The target is a bacterial clan AA aspartic protease.

Target sequence: MMTGVVNAALEASLRLSVEDTHGQVHEVEVILDTGFNGFLPLSSTVIGTLGLPWLYRQQGQLADGNLRVLDVFAASILWDGQRRTVEVEALDAQPLIGMALMRGYELRVHVQPGGVVTIAAVP

Starting minibinder sequence: MELYFKNAVVLFRENGKFKAKPYKDGEEISLEDVPDGGIIFDSDGEIYRPRGFDEELIKFVAKNVDELKEIASKKYSQKEKLEKIKKLIKAQ

A model of the two together, with the target as the first chain:
Amino acid sequence: MMTGVVNAALEASLRLSVEDTHGQVHEVEVILDTGFNGFLPLSSTVIGTLGLPWLYRQQGQLADGNLRVLDVFAASILWDGQRRTVEVEALDAQPLIGMALMRGYELRVHVQPGGVVTIAAVP
Amino acid sequence: MELYFKNAVVLFRENGKFKAKPYKDGEEISLEDVPDGGIIFDSDGEIYRPRGFDEELIKFVAKNVDELKEIASKKYSQKEKLEKIKKLIKAQ
Repeated sequence: MMTGVVNAALEASLRLSVEDTHGQVHEVEVILDTGFNGFLPLSSTVIGTLGLPWLYRQQGQLADGNLRVLDVFAASILWDGQRRTVEVEALDAQPLIGMALMRGYELRVHVQPGGVVTIAAVP
Repeated sequence: MELYFKNAVVLFRENGKFKAKPYKDGEEISLEDVPDGGIIFDSDGEIYRPRGFDEELIKFVAKNVDELKEIASKKYSQKEKLEKIKKLIKAQ
């Protein structure tokens, strides 16, 4: 079970452990986004700082409706006490986590500032 | 949706094993015909994942990215890319 908090802007936030290229763990504050179906969008700056390896490209549709070719990287993260390898989409935005990462988990949010966020495996 | 890849090779995982197969030169490829999480190497030196996701393939690609980029080079034919990818799979 993982826990987070709703911030003053009413965003469901969580601290996620992400490994750098040397295996050192960095805490990244992420916002839960049920409207995003990918894994873990991170900025190019964060990707570069962590030394994440490039994988391949994929096409994505941006908010303006335009198709873009996105660079995709790999990250090892700690998720519910287990190490997972996931895709990182290179996007210049605040760090998010999407539905693909949360697959198989129940998300509970008390939507108020300081409210509890809970992510628990579905039995 | 139809995809067009020129002299493509696909790297994929089936029944727990990594595999590679060629796509016919100039063939339009239906998106549904691309293996889930499959990685496409085309003649323009590009590497794409057009659909799906496979964590074990991602680990393999991340571990071998420099060699896979070299294999993807425009200087190699479809047959050469296929042979080199298969050799890399066996070396694991």

All structures and effects on binding described here are computed predictions, not laboratory measurements.

## Variant 1

With p.Ile39Tyr, the design scores far below the starting sequence, which serves as the template until a variant improves on it. Binder Ile39, in the third strand, rests against target Tyr56, whereas the tyrosine variant has no reliably predicted binding mode. The larger ring probably does not fit this space.

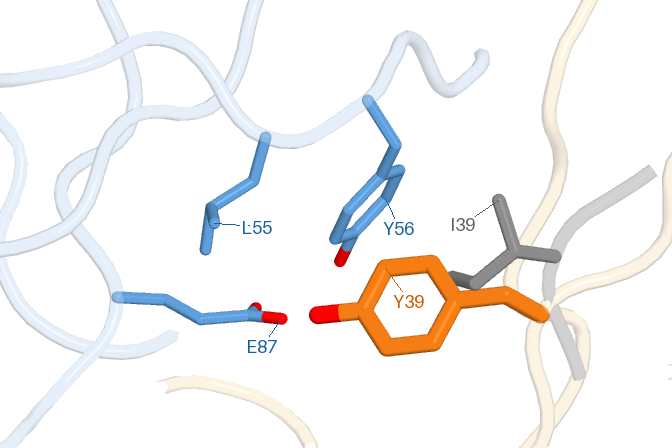
The p.Ile39Tyr edit near target Leu55, Tyr56 and Glu87, with the old side chain in gray, the new in orange and target residues in blue. In every panel, a dashed line is a polar contact in that particular model; only those that persist from model to model count as bonds in the text.

## Variant 2

The edit p.Ile39Leu leaves predicted binding essentially unchanged and is not retained. Leucine keeps the contact with target Tyr56, suggesting that a similarly sized aliphatic residue is tolerated. Elsewhere, binder Phe53 gains contact with target Ala100, while binder Glu55 loses its hydrogen bond to the backbone of target Thr85.

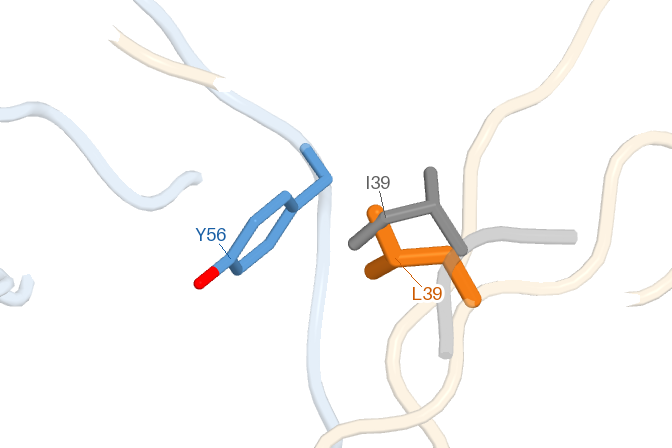
The p.Ile39Leu edit beside target Tyr56.

## Variant 3

Carrying p.Phe18Leu, the variant scores about level with the template, which stays in place. Neither residue at this second-strand position makes lasting contact with the target, consistent with the neutral result.

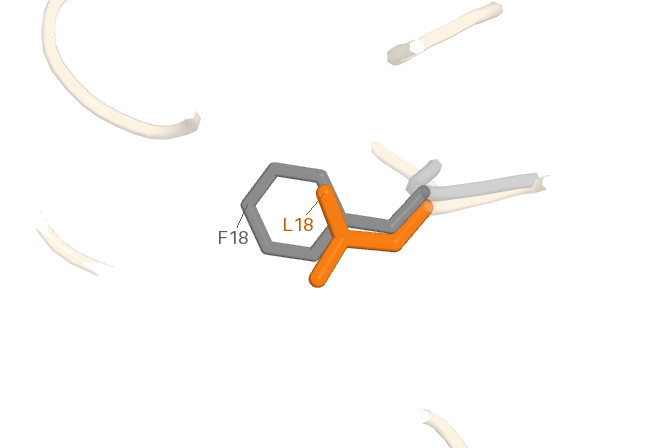
The p.Phe18Leu edit, with no target residue close enough to draw.

## Variant 4

The pair p.Ile47Glu + p.Tyr48Glu gives a far poorer predicted binder. In the binder's fourth strand, Ile47 lies against target Trp54 and Tyr56 and shares a backbone hydrogen bond with target Arg57, which binder Tyr48 also touches. With two glutamates, the binder cannot be placed with confidence. Exchanging hydrophobic surface for charge is a likely cause, although the edits cannot be judged separately.

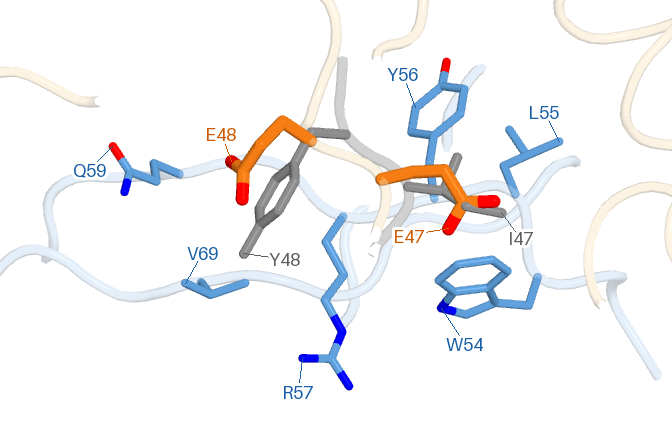
The p.Ile47Glu + p.Tyr48Glu variant laid onto the template's pose, near target Trp54, Tyr56 and Arg57.

## Variant 5

After p.Arg49Tyr, the modelled interaction gets much weaker. Arg49, also in the binder's fourth strand, touches target Tyr56, pairs with the backbone of target Arg57, hydrogen-bonds to target Gln58 and forms a salt bridge with target Glu87. No dependable complex emerges with tyrosine, whose large, rigid ring may be hard to accommodate among these neighbours.

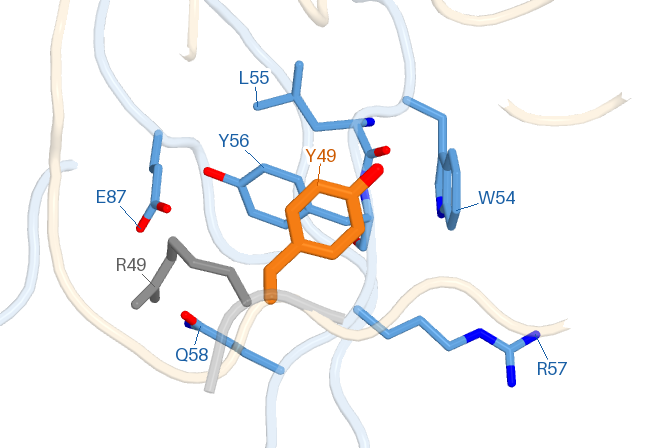
The p.Arg49Tyr variant laid onto the template's pose, near target Tyr56, Arg57, Gln58 and Glu87.

## Variant 6

The p.Glu46Ile variant scores below the template. Glu46, in the binder's fourth strand, forms a salt bridge with target Arg57, while isoleucine has no persistent partner on the target. Binder Tyr48 gains contact with target Gln58, but this apparently does not offset the lost charge pair.

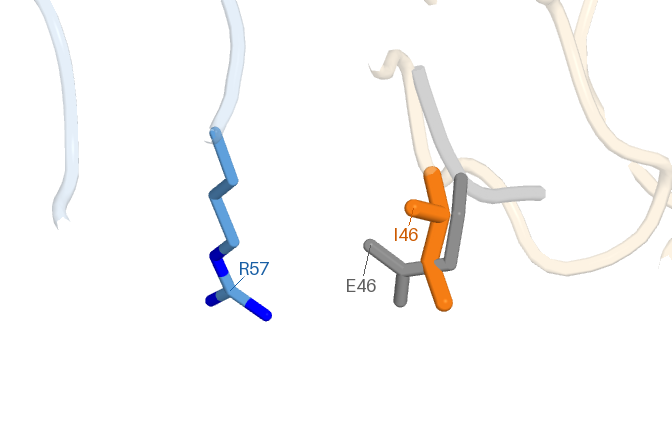
The p.Glu46Ile edit beside target Arg57.

## Variant 7

Introducing p.Glu55His yields a poorer predicted binder. Glu55, in the binder's first helix, touches target Thr85 and hydrogen-bonds to its backbone. Histidine does both as well, so these contacts do not explain the decline.

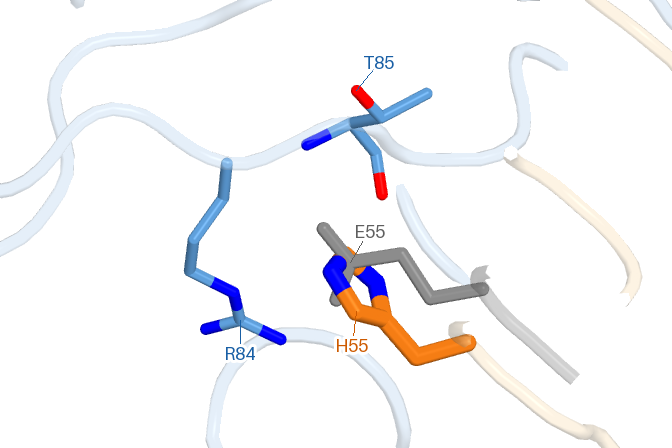
The p.Glu55His edit beside target Arg84 and Thr85.

## Variant 8

With p.Val65Tyr, the modelled interaction gets far weaker. Val65, further along the binder's first helix, sits against target Trp54, and with tyrosine the binder's placement becomes uncertain. The gap between helix and indole ring may admit only a compact side chain.

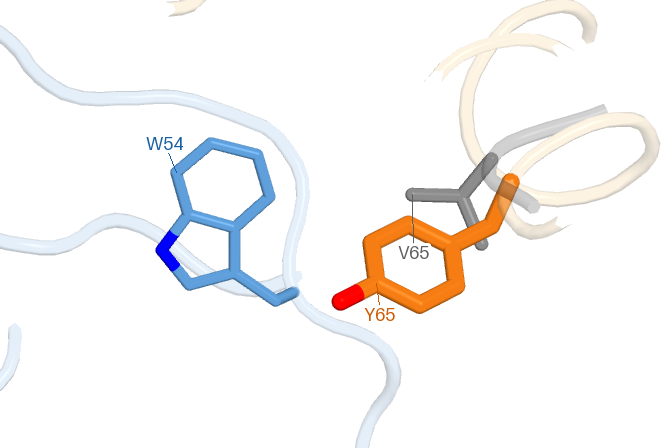
The p.Val65Tyr edit beside target Trp54.

## Variant 9

The combination p.Glu46Tyr + p.Glu55Ile scores far below the template. It removes the glutamates that engage target Arg57 and Thr85, respectively, and no convincing bound arrangement remains. Losing polar anchors on both strand and helix could account for this, but each edit's share is unknown.

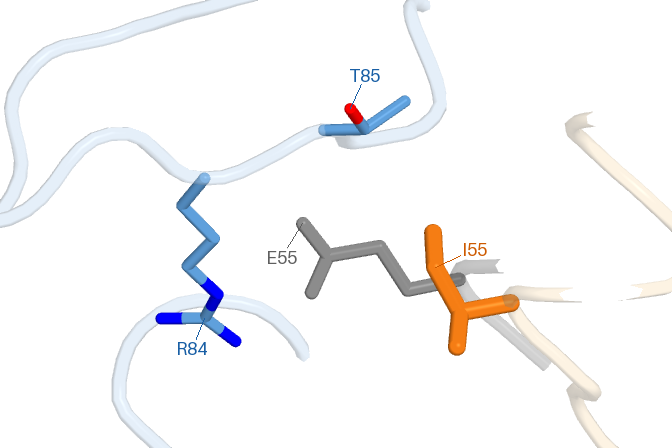
The p.Glu55Ile edit beside target Arg84 and Thr85.

## Variant 10

The p.Arg49His variant is a better predicted binder and becomes the template. Histidine gives up the salt bridge with target Glu87 but keeps the contact with target Tyr56 and the hydrogen bonds to target Arg57 and Gln58, adding a backbone hydrogen bond with the latter. Neighbouring binder Tyr48 now lies against target Gln58 and Gln59 and hydrogen-bonds to the Gln59 backbone.

The salt bridge is therefore dispensable, and its loss alone is unlikely to explain the result with tyrosine. A smaller polar ring may let the two strands settle together where a larger one cannot.

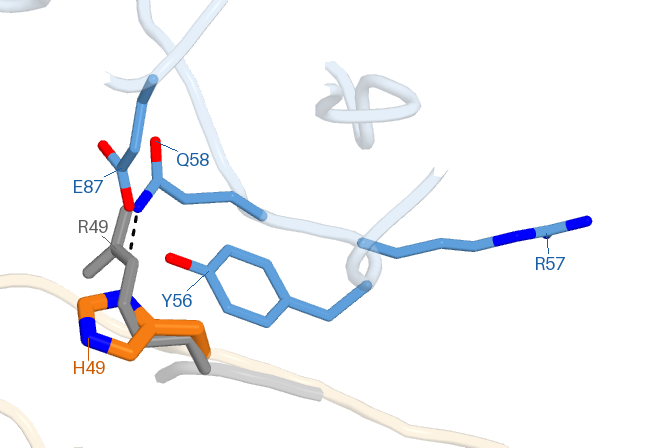
The p.Arg49His edit among target Tyr56, Arg57, Gln58 and Glu87.

## Variant 11

On the new template, p.Lys69Leu makes the modelled interaction much weaker. Lys69, in the binder's first helix, leans on target Trp54, while the leucine variant finds no well-defined position on the target. Lysine's flexible chain and positive charge may suit the indole ring in a way that branched, neutral leucine does not.

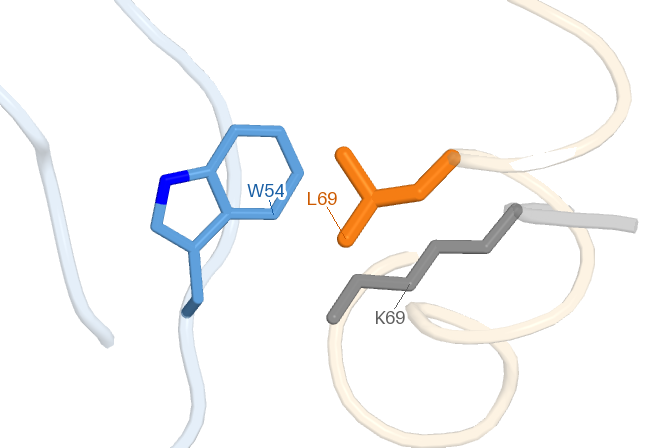
The p.Lys69Leu edit beside target Trp54.

## Variant 12

With p.Tyr48Phe, the design scores above the template, and the edit is carried forward alongside p.Arg49His. Removing the hydroxyl costs the hydrogen bond to the backbone of target Gln59, but the ring still covers target Arg57, Gln58 and Gln59 and now reaches target Val69. A wholly nonpolar ring plausibly sits more comfortably against that valine.

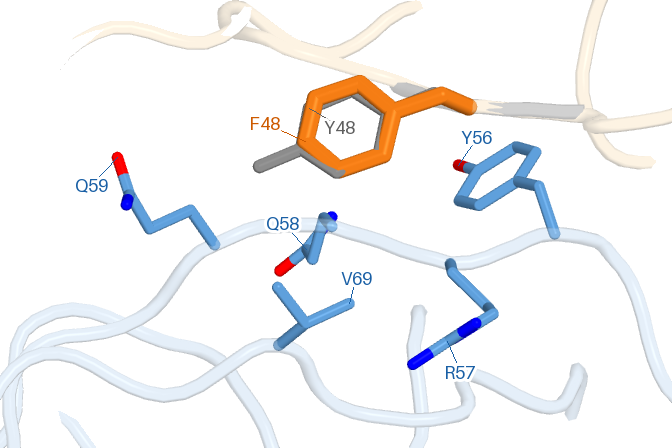
The p.Tyr48Phe edit among target Arg57, Gln58, Gln59 and Val69.

## Variant 13

The edit p.Ile58Met produces a poorer predicted binder. Ile58, in the binder's first helix, rests on target Glu87. Methionine instead touches target Leu55, Thr85 and Val86, and binder His49 gains packing against target Gln58. The broader contact brings no advantage, perhaps because a flexible chain fits less precisely than β-branched isoleucine.

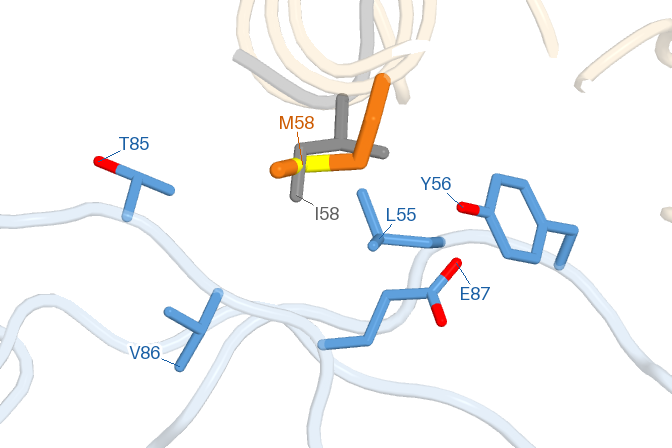
The p.Ile58Met edit among target Leu55, Thr85, Val86 and Glu87.

## Variant 14

The p.Ile58Leu variant scores below the template. Leucine retains the contact with target Glu87 and adds target Leu55, Thr85 and Val86. Loss of the Glu87 contact thus cannot explain both results at this position, and a preference for the shape of isoleucine is the more consistent inference.

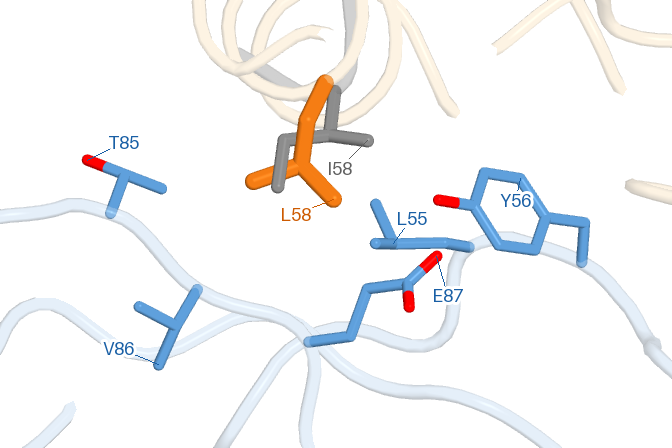
The p.Ile58Leu edit among target Leu55, Thr85, Val86 and Glu87.

## Variant 15

When p.Glu46Ile is applied to the template containing His49 and Phe48, the modelled interaction gets far weaker. The salt bridge with target Arg57 gives way to a glancing contact. A penalty in both backgrounds supports the importance of this charge pair, though the contacts do not show why it is larger here.

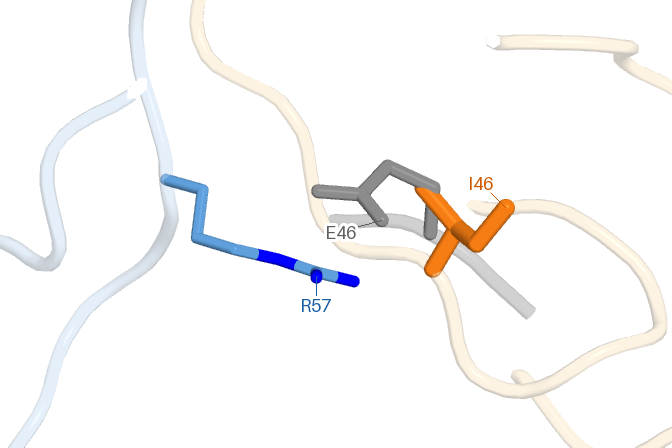
The p.Glu46Ile edit next to target Arg57.

## Variant 16

The pair p.Met1Ala + p.Pro50Lys gives a better predicted binder, which becomes the template. The binder's N-terminal Met1 only grazes target Gln59 and Leu67, and alanine makes no sustained contact. Neither proline nor lysine at position 50, in the fourth strand, engages the target consistently.

The gains appear in the following loop. Binder Arg51 hydrogen-bonds to target Asn37 and lies against target Gln58, and binder Phe53 forms a backbone hydrogen bond with target Arg103. Replacing proline might free this loop to adjust, but neither edit is tested alone, so the improvement belongs to the pair.

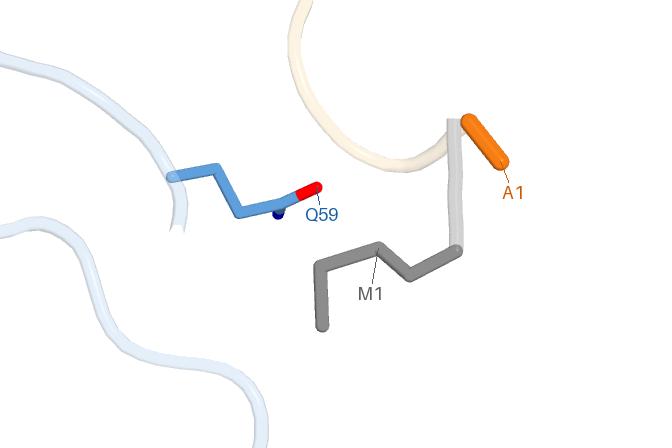
The p.Met1Ala edit beside target Gln59.

## Variant 17

With p.Ile47Trp, the design scores far below the template. Binder Ile47 fits against target Trp54 and Tyr56 while pairing with the backbone of target Arg57, and tryptophan leaves no trustworthy model of the complex. Its bulk probably forces the strands apart, suggesting that hydrophobicity alone is insufficient here.

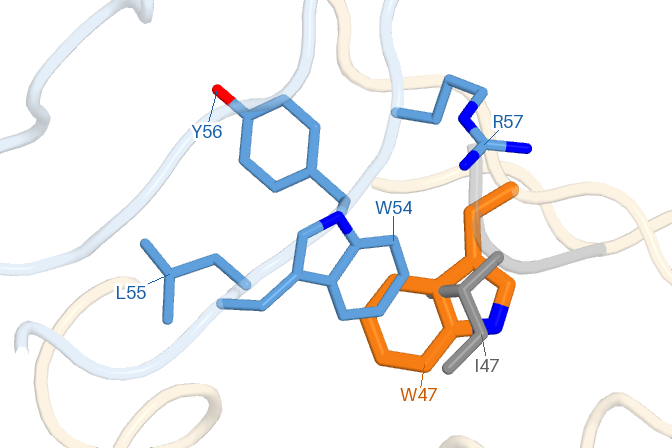
The p.Ile47Trp edit among target Trp54, Leu55, Tyr56 and Arg57.

## The final design and the target's preferences

The best design carries p.Met1Ala + p.Tyr48Phe + p.Arg49His + p.Pro50Lys. It is a far better predicted binder than the starting sequence, and its interface is modelled with confidence.

Final sequence: AELYFKNAVVLFRENGKFKAKPYKDGEEISLEDVPDGGIIFDSDGEIFHKRGFDEELIKFVAKNVDELKEIASKKYSQKEKLEKIKKLIKAQ

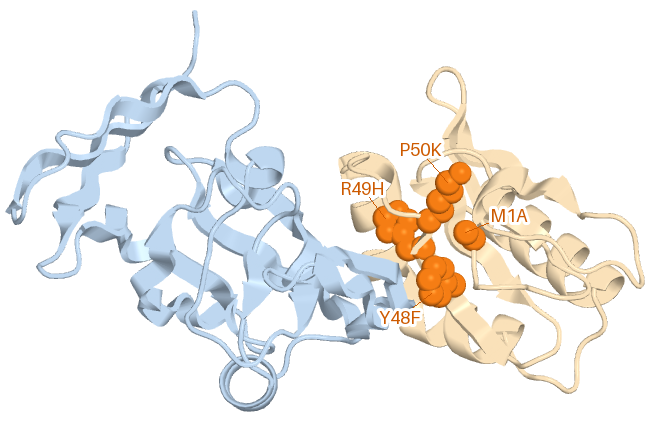
The final complex, with the target in pale blue, the binder in pale orange and side chains that differ from the start as orange spheres.

The predictions favor a binder strand that pairs with the backbone of target Arg57 through positions 47 and 49. Along it, they favor glutamate at 46 for the salt bridge with Arg57, a moderately sized hydrophobic residue at 47 against target Trp54 and Tyr56, and phenylalanine at 48 reaching target Val69. Position 49 is best served by compact, polar histidine, which in the final model hydrogen-bonds to target Tyr56, Gln58 and Glu87. With Ala1 and Lys50 present together, binder Arg51 and Phe53 extend the interface to target Asn37 and Arg103.

Around this strand, the preferred binder residues are isoleucine or leucine at 39, isoleucine at 58, valine at 65 and lysine at 69, the last against target Trp54. Glutamate is favored at 55, where it finally forms a salt bridge with target Arg84. The predictions argue against large aromatic residues at 39, 47, 49 and 65, paired acidic residues at 47 and 48, and removal of the charged side chains at 46, 55 and 69. As position 58 shows, touching more of the target does not by itself strengthen the modelled interaction.